# Antibody Fv variants against UPF0250 protein MoryE10_24710

Target, UPF0250 protein MoryE10_24710 from Methylogaea oryzae (possibly one domain of it; residues unprefixed): MSEAAQPLLTFPCDFPIKAMGRDGEGFEATVLELVRRHAPDLRENAVAIRPSRNGRYLSVTVTVRAVSQEQLDAIYRELSSSEAVLMAL

Starting Fv (heavy chain H: and light chain L:, each numbered sequentially): VH: EVQLVQSGAEVKKPGSSVKVSCKASGGESELYNGNWVRQAPGQGLEWMGGILPPFDEKNYAQKFQGRVTITADESTSTAYMELSSLRSEDTAVYFCARSPFGTRFAINIWGQGTMVTVSS VL: QSVLTQPPSASGTPGLRVTISCSGSSSYASFRDINWYQHLPGTAPKLLIHSNDRRPSGVPDRFSGSKSGTSASLAISGLQSEDEADYYCAAFNRAQNALVFGGGTKLTVL

Backbone model:
């Protein structure tokens, strides 16, 4: 059985990039620095932070105005290379 | 060393629902990704969905969106997968499984599997 | 079905080397880390390779993985009869926000 073609993103779009790591000094700043390497013009309310239920972890969501799939791929590559980022979605 | 023990085999009629449980023992970190994977007879492995319990975040394969519900009960160390509107093609072995938080979906701990048979 | 493509079958001779391919339909970054599983019918799958080329403890070094662009390979050297199994690649698909298994390869050892 073949699947239907995957939905494609239509660029430009607002794309929420979620990074998770330990609740520690500087995690938000680390995520922002990595994202800004490829999306330097973040909007004013682009960042949302949510602690885990027990407070030991943070989820940092950075909504970027993505202009291409290549840009998104580059951002995820940056996040994947960072030891502080335990997971990126 | 975490062990995952699943509920027993079930026989269901088309149109009904099944809820498979997955109890963790070994009493350790809440830092993990929970996963549910199935295999129908003669078919490959198929990921159904997962849960990230520290944030109570869930994601489901598009094929199962609307029919699958994955939950976790921290007080009993038990995860659940419920599949509704069952059809004969849902006959499969269902696995719960875990990946460590930092290994990004590398599933290294598996339950024993639960056979669900859907027949009229 | 799956966006990770594997040959449905492969065969190899004891003592020799076999490779199993896994290719994606998306760019490199869409399938960031490729994992490989061995699955014997009647058992739970076993993780053989994670993060493209890393072996978990307990996996023999005759199993190796590699990734180049949108393609990945599992290699089994010194092939043994016990290696006869189904093999799956898997990766996270960001476009679907979902973990995806390849269709699987049935390896026969002749």
């Amino acid at each position: 059985m073949s699947e239907a073609a995957q939905p494609l993103l239509t660029f430009p779009c607002d794309f929420p990039i979620k990074a998770m790591g330990r609740d520690g000094e500087g995690f938000e700043a680390t995520v922002l620095e990595l994202v800004r390497r490829h999306a330097p013009d973040l909007r004013e309310n682009a960042v949302a932070i949510r602690p885990s239920r027990n407070g030991r972890y943070l989820s940092v969501t950075v909504t970027v105005r993505a202009v291409s799939q290549e840009q998104l791929d580059a951002i995820y590559r940056e996040l994947s290379s960072s030891e502080a980022v335990l997971m990126a979605l | 060393e975490v062990q995952l023990v699943q509920s027993g085999a079930e026989v269901k009629k088309p149109g009904s629902s099944v809820k498979v449980s997955c109890k963790a023992s070994g009493g350790e970190s809440e830092l993990y990704n929970g996963n549910w994977v199935r295999q129908a007879p003669g078919q490959g492995l198929e990921w159904m969905g997962g849960i990230l319990p520290p944030f109570d975040e869930k994601n489901y394969a598009q094929k199962f969106q609307g029919r699958v519900t994955i939950t976790a009960d921290e007080s009993t160390s038990t995860a659940y997968m419920e599949l509704s509107s069952l059809r004969s093609e849902d006959t499969a072995v269902y696995f719960c499984a875990r990946s460590p938080f930092g290994t990004r979906f590398a599933i290294n701990i598996w339950g024993q599997g639960t056979m669900v048979t859907v027949s009229s | 079905q799956s966006v990770l493509t594997q040959p449905p079958s492969a065969s190899g001779t004891p003592g020799l080397r076999v490779t199993i391919s896994c290719s994606g339909s998306s760019s490199y970054a869409s399938f960031r880390d490729i994992n490989w599983y061995q699955h014997l019918p009647g058992t739970a799958p076993k993780l053989l390779i994670h993060s493209n080329d890393r072996r978990p403890s307990g996996v023999p070094d005759r199993f190796s993985g590699s990734k180049s662009g949108t393609s990945a390979s599992l290699a089994i050297s010194g092939l043994q009869s016990e290696d006869e199994a189904d093999y799956y690649c898997a990766a996270f698909n960001r476009a679907q926000n979902a973990l995806v298994f390849g269709g699987g390869t049935k390896l026969t050892v002749l």

All structures and binding outcomes here are computed predictions, and none comes from an assay.

## 1. CDR-H2

H:L52A/H:F55Y is predicted to diminish binding greatly. In the starting design, H:Leu52 rests on Met20, while H:Phe55 nestles among Met20, Arg50 to Ser52 and Tyr57 to Ser59 and forms a backbone hydrogen bond to Arg50. The variant has no reliable pose, so the effects of the shorter alanine and the added hydroxyl cannot be traced.

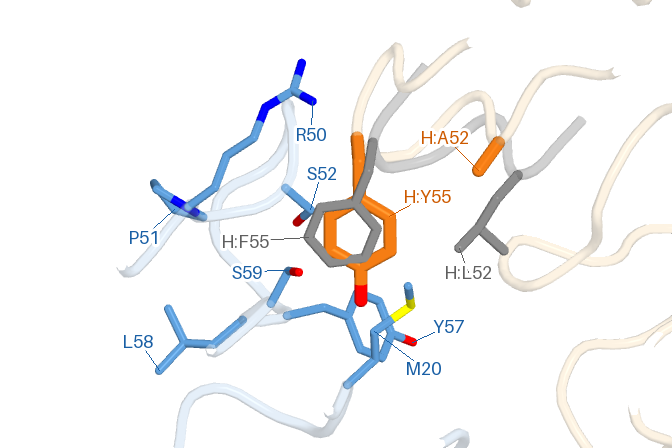
H:L52A/H:F55Y near Met20, Arg50 and Tyr57, with old side chains gray, new ones orange and target residues blue. Only one of the repeated predictions is pictured each time, with dashes for its possible hydrogen bonds; the discussion ignores those that don't recur across predictions.

## 2. CDR-H2 and CDR-H3

H:F55V/H:E57D/H:F101M comes out far behind the starting design in the prediction. The mutations remove the H:Phe55 ring, shorten the acid that pairs with Lys18 and Arg50, and replace the ring lying on Leu86 and Met87. Again the binder's placement is uncertain, leaving no new contacts to interpret.

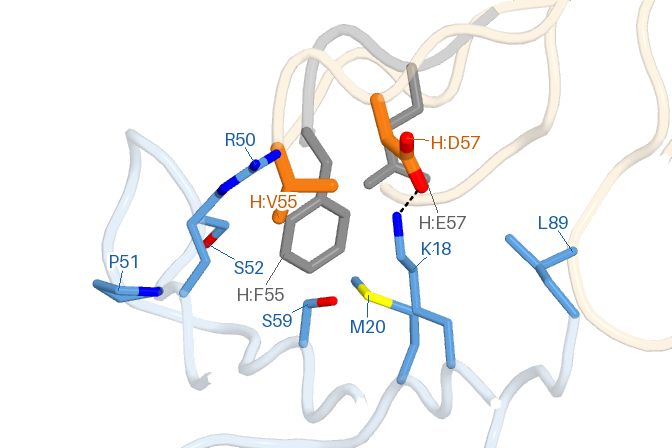
H:F55V/H:E57D near Lys18, Met20 and Arg50.

## 3. CDR-H3

H:F101L/H:R104G is superior by the score and becomes the running best. H:Leu101 keeps the hydrophobic contact with Leu86 but leaves Met87, and H:Gly104 gives up the arginine's hydrogen bond to Ser80. As the pose shifts, L:Arg32 gains a hydrogen bond to the Ala88 backbone, while H:Glu57 stops packing against Lys18. Smaller side chains may let the Fv settle more favorably, though neither mutation is isolated.

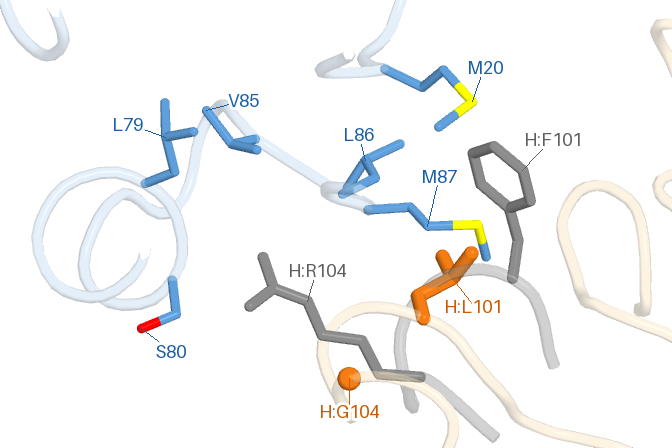
H:F101L/H:R104G near Ser80, Leu86 and Met87.

## 4. CDR-H2

With H:P54D/H:F55T, the design is much less likely to bind than the running best, by the model. H:Pro54 made a main-chain hydrogen bond with Arg53; in a shifted pose, H:Asp54 bonds to Ser52 and the backbones of Arg53 and Asn54. H:Thr55, however, retains none of the phenylalanine's contacts. The extra polar bonds apparently cannot make up for the lost packing.

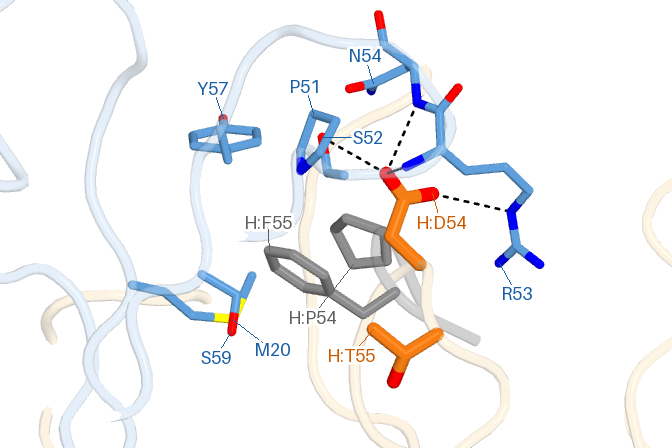
H:P54D/H:F55T near Ser52, Arg53 and Asn54.

## 5. CDR-H3 and CDR-L1

H:G102S/L:A29L/L:S30E is inferior to the running best by the score. H:Ser102 loses the glycine's main-chain hydrogen bond with Leu86, L:Leu29 trades a backbone bond to Gln69 for packing on Tyr76, and L:Glu30 leaves Leu9. The pose moves, and L:Arg32 exchanges Tyr76 and the Ala88 backbone for Ser80. Larger residues may displace these loops.

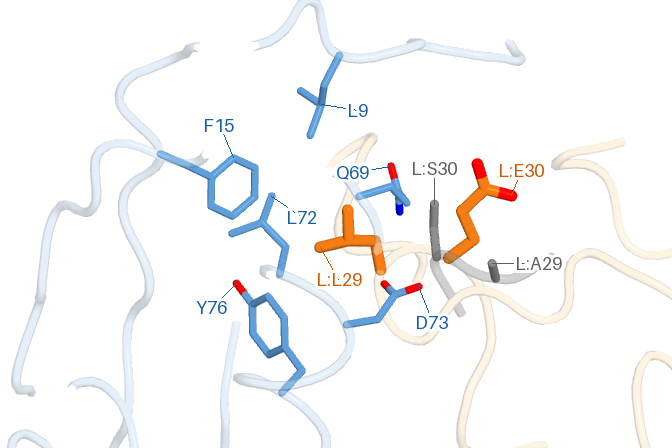
L:A29L/L:S30E near Leu9, Gln69 and Tyr76, with the old binder laid onto the new pose.

## 6. CDR-H2 and CDR-L1

H:P54I/L:R32G comes out about level in the prediction, and the running best stands. H:Ile54 preserves the main-chain bond with Arg53 and adds packing on Tyr57, whereas L:Gly32 loses Tyr76 and Ala88. Hydrophobic contacts around Leu86, Met87 and Leu89 are redistributed as the pose shifts, so gains and losses may cancel.

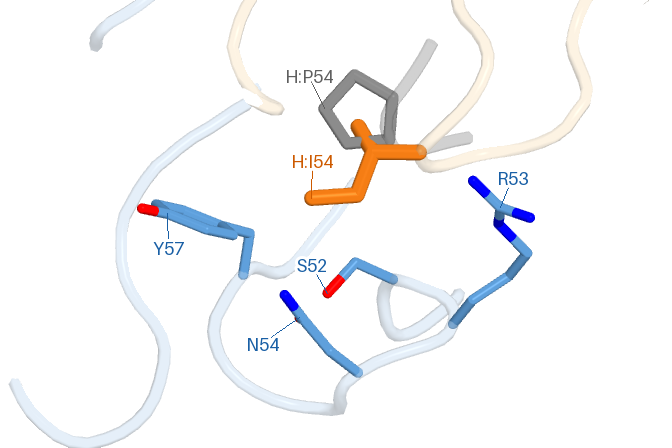
H:P54I near Arg53 and Tyr57.

## 7. CDR-H2 and CDR-L1

H:D56N/L:S26R leaves predicted binding essentially unchanged and is not kept. H:Asn56 lies against Arg53, which the aspartate only grazed, and L:Arg26 brushes Leu8 as the serine did. Both positions seem peripheral enough to tolerate a change of charge.

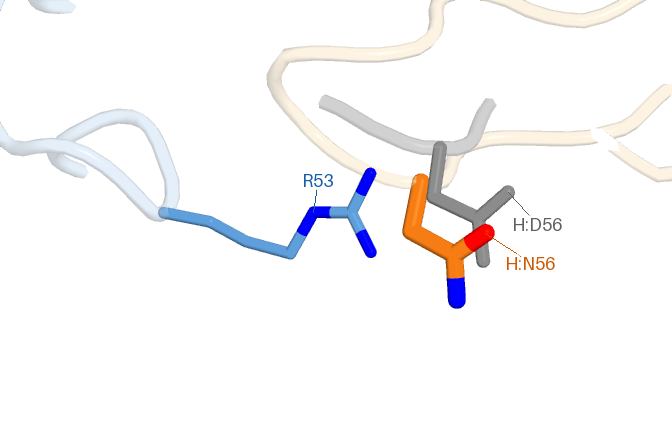
H:D56N beside Arg53.

## 8. All three heavy-chain CDRs

H:L31Y/H:E57D/H:F105L falls behind the running best in the prediction. H:Tyr31 keeps Tyr57 but swaps Leu86 for Met20 and Met87. H:Asp57 retains both salt bridges, and H:Leu105 adds Met87 to its contact with Leu89, while H:Leu52 loses Met87. Crowding around that methionine is possible, but the contacts do not clearly explain the decline.

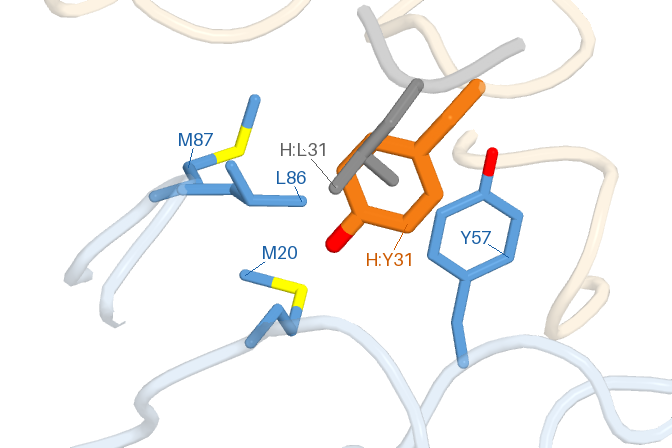
H:L31Y near Met20, Tyr57, Leu86 and Met87.

## 9. All three heavy-chain CDRs

By the score, H:Y32I/H:E57N/H:G102V is far inferior to the running best. H:Ile32 loses a marginal contact with Met87, and H:Val102 packs against Leu86 in place of the glycine's main-chain bond. Neutral H:Asn57 forfeits the salt bridges to Lys18 and Arg50, a plausible major cost, although the other mutations may contribute.

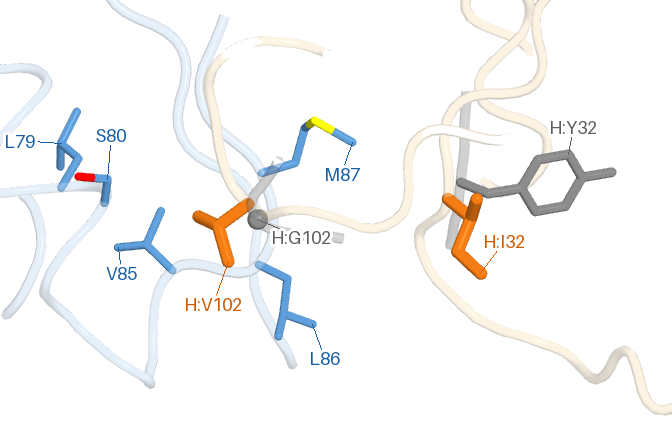
H:Y32I/H:G102V near Leu86 and Met87.

## 10. CDR-H2

A large drop in binding is predicted for H:P54L/H:F55V. In a shifted pose, H:Leu54 abandons the Arg53 bond and lies against Met20, Tyr57, Leu86 and Met87. H:Val55 reaches only Met20, and H:Glu57 loses its salt bridge to Lys18. Valine is probably too small to hold the loop where phenylalanine does.

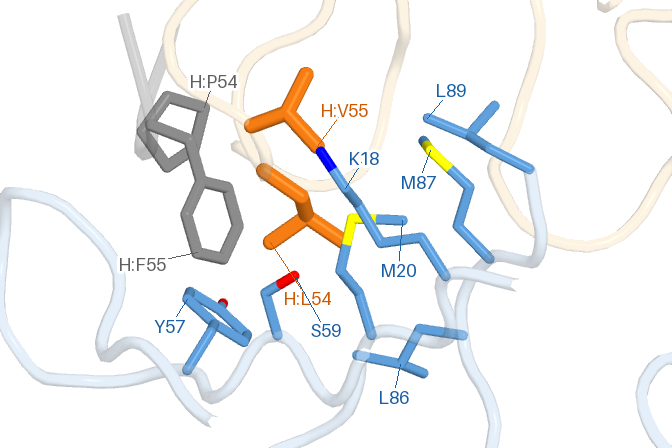
H:P54L/H:F55V near Met20, Tyr57, Leu86 and Met87.

## 11. CDR-H1, CDR-L1 and CDR-L3

The model rates H:L31I/L:S26Y/L:Q96R less likely to bind than the running best. H:Leu31 spans Tyr57 and Leu86, but isoleucine, branching nearer the backbone, only skims Tyr57. L:Tyr26 grazes Gln6 instead of Leu8, and L:Arg96 loses a faint contact with Gln6. Since these light-chain contacts are marginal, the loss at H:31 is the likelier cause.

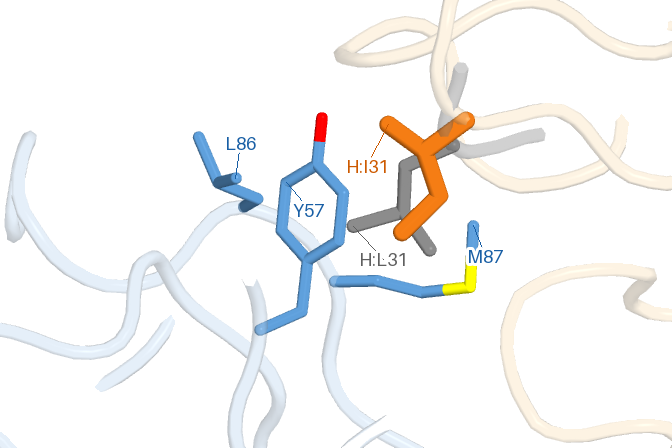
H:L31I near Tyr57, Leu86 and Met87.

## 12. CDR-H1

H:E30D/H:Y32S trails the running best by a wide margin in the prediction. H:Glu30 forms salt bridges with Arg22 and Arg56 and a hydrogen bond to Tyr57, while H:Tyr32 hardly meets Met87. Aspartate may be too short, or the tyrosine may support the loop; without a dependable pose, both ideas remain conjecture.

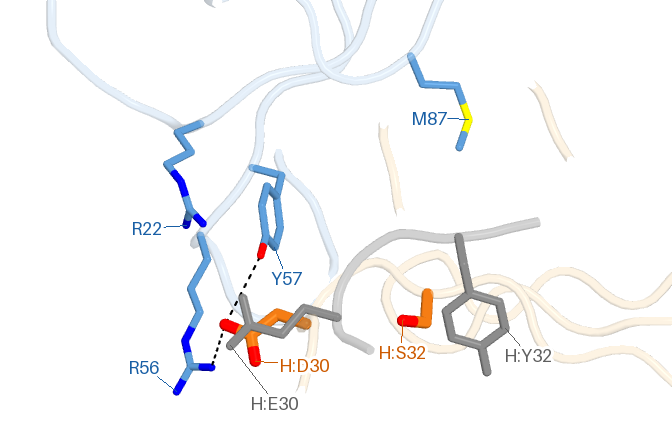
H:E30D/H:Y32S near Arg22, Arg56, Tyr57 and Met87.

## 13. CDR-H2 and CDR-L3

H:L52V/L:R94Y/L:N97K is predicted to boost binding and becomes the running best. Where L:Arg94 lay on Phe15 and Tyr76, L:Tyr94 packs along helical Leu72, Asp73 and Tyr76 and hydrogen-bonds to Gln69 and the Asp73 backbone. L:Asn97 had no lasting contact, but the longer L:Lys97 bonds to Tyr76 and the backbones of Pro16 and Leu89, also packing on Leu89.

H:Val52 keeps Met87 and releases Met20, which H:Glu57 now touches, and H:Gly102 loses its bond with Leu86. The new CDR-L3 contacts probably outweigh these losses, though no mutation is tested alone.

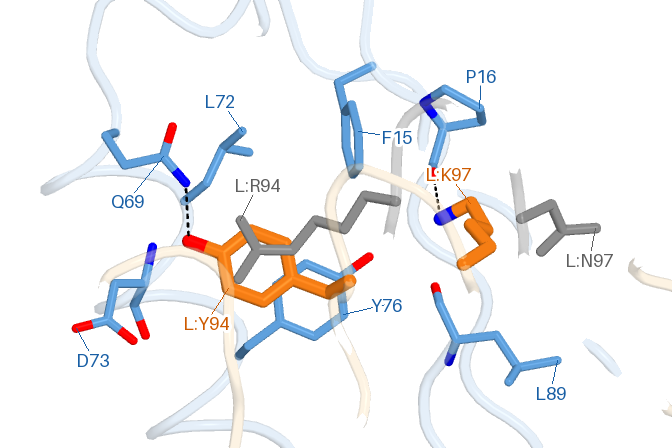
L:R94Y/L:N97K near Pro16, Gln69, Asp73, Tyr76 and Leu89.

## 14. CDR-H2 and CDR-H3

Against the updated running best, H:F55L/H:L101F is inferior by the score. H:Leu55 keeps the backbone bond to Arg50 and part of the packing, but no longer lies against Arg50, Pro51 or Leu58. The restored H:Phe101 touches Leu86, as leucine did. Leucine seems to fill the H:55 site incompletely, although the reversion at H:101 could also matter.

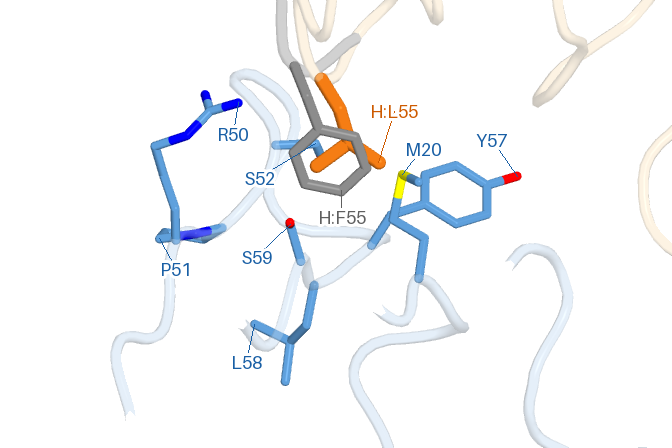
H:F55L near Met20, Arg50, Pro51 and Leu58.

## 15. CDR-H2 and CDR-L3

H:P54R/L:A95R/L:K97S is less likely to bind than the running best, by the model. H:Arg54 loses the main-chain bond with Arg53 and brings a positive charge close to it, while H:Phe55 slips off Arg50 and Pro51. L:Arg95 extends the alanine's Leu9 contact to Leu8 and the Pro7 backbone, but L:Ser97 loses all the lysine's interactions. Repulsion and the shorter reach at L:97 may both contribute.

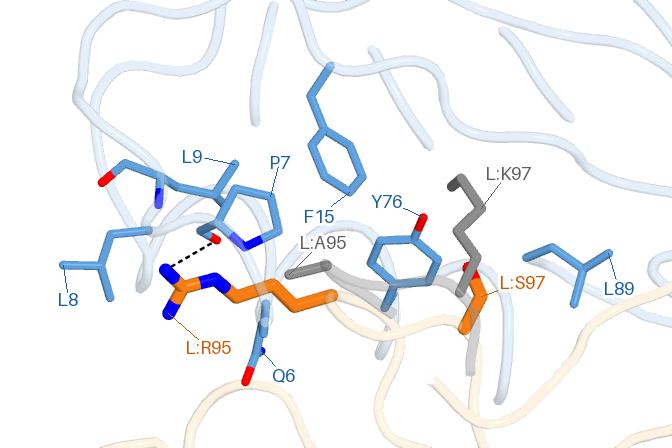
L:A95R/L:K97S near Pro7, Leu9, Tyr76 and Leu89.

## Final design and target preferences

The best design overall is variant 13, carrying H:L52V/H:F101L/H:R104G/L:R94Y/L:N97K. It is far superior to the start by the score, and its interface is predicted with confidence.

Final sequence: VH: EVQLVQSGAEVKKPGSSVKVSCKASGGESELYNGNWVRQAPGQGLEWMGGIVPPFDEKNYAQKFQGRVTITADESTSTAYMELSSLRSEDTAVYFCARSPLGTGFAINIWGQGTMVTVSS VL: QSVLTQPPSASGTPGLRVTISCSGSSSYASFRDINWYQHLPGTAPKLLIHSNDRRPSGVPDRFSGSKSGTSASLAISGLQSEDEADYYCAAFNYAQKALVFGGGTKLTVL

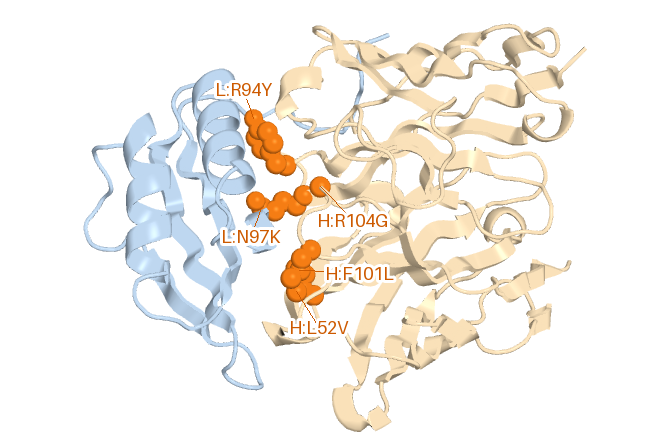
The final complex, with the target pale blue, the binder pale orange and side chains that differ from the start as orange spheres.

The predictions favor phenylalanine at H:55, set against Met20 and the Arg50 to Ser59 segment; every variant replacing it falls behind, though always alongside other mutations. They also favor acids facing the basic residues, H:Glu57 at Lys18 and Arg50 and framework H:Glu74 at Arg53, with H:Glu30 bonding to Tyr57.

The patch of Leu86, Met87 and Leu89 suits hydrophobic partners: H:Leu31, H:Val52, H:Leu101, H:Phe105 and L:Phe92. In CDR-L3, the model prefers an aromatic that can hydrogen-bond at L:94, along the Gln69 to Tyr76 helix, and a long cationic donor at L:97, reaching Pro16, Tyr76 and Leu89.

On this combined evidence, the changes to avoid are shrinking H:55, neutralizing H:57, placing a positive charge at H:54, shortening H:Glu30 or L:Lys97, and enlarging the glycine at H:102.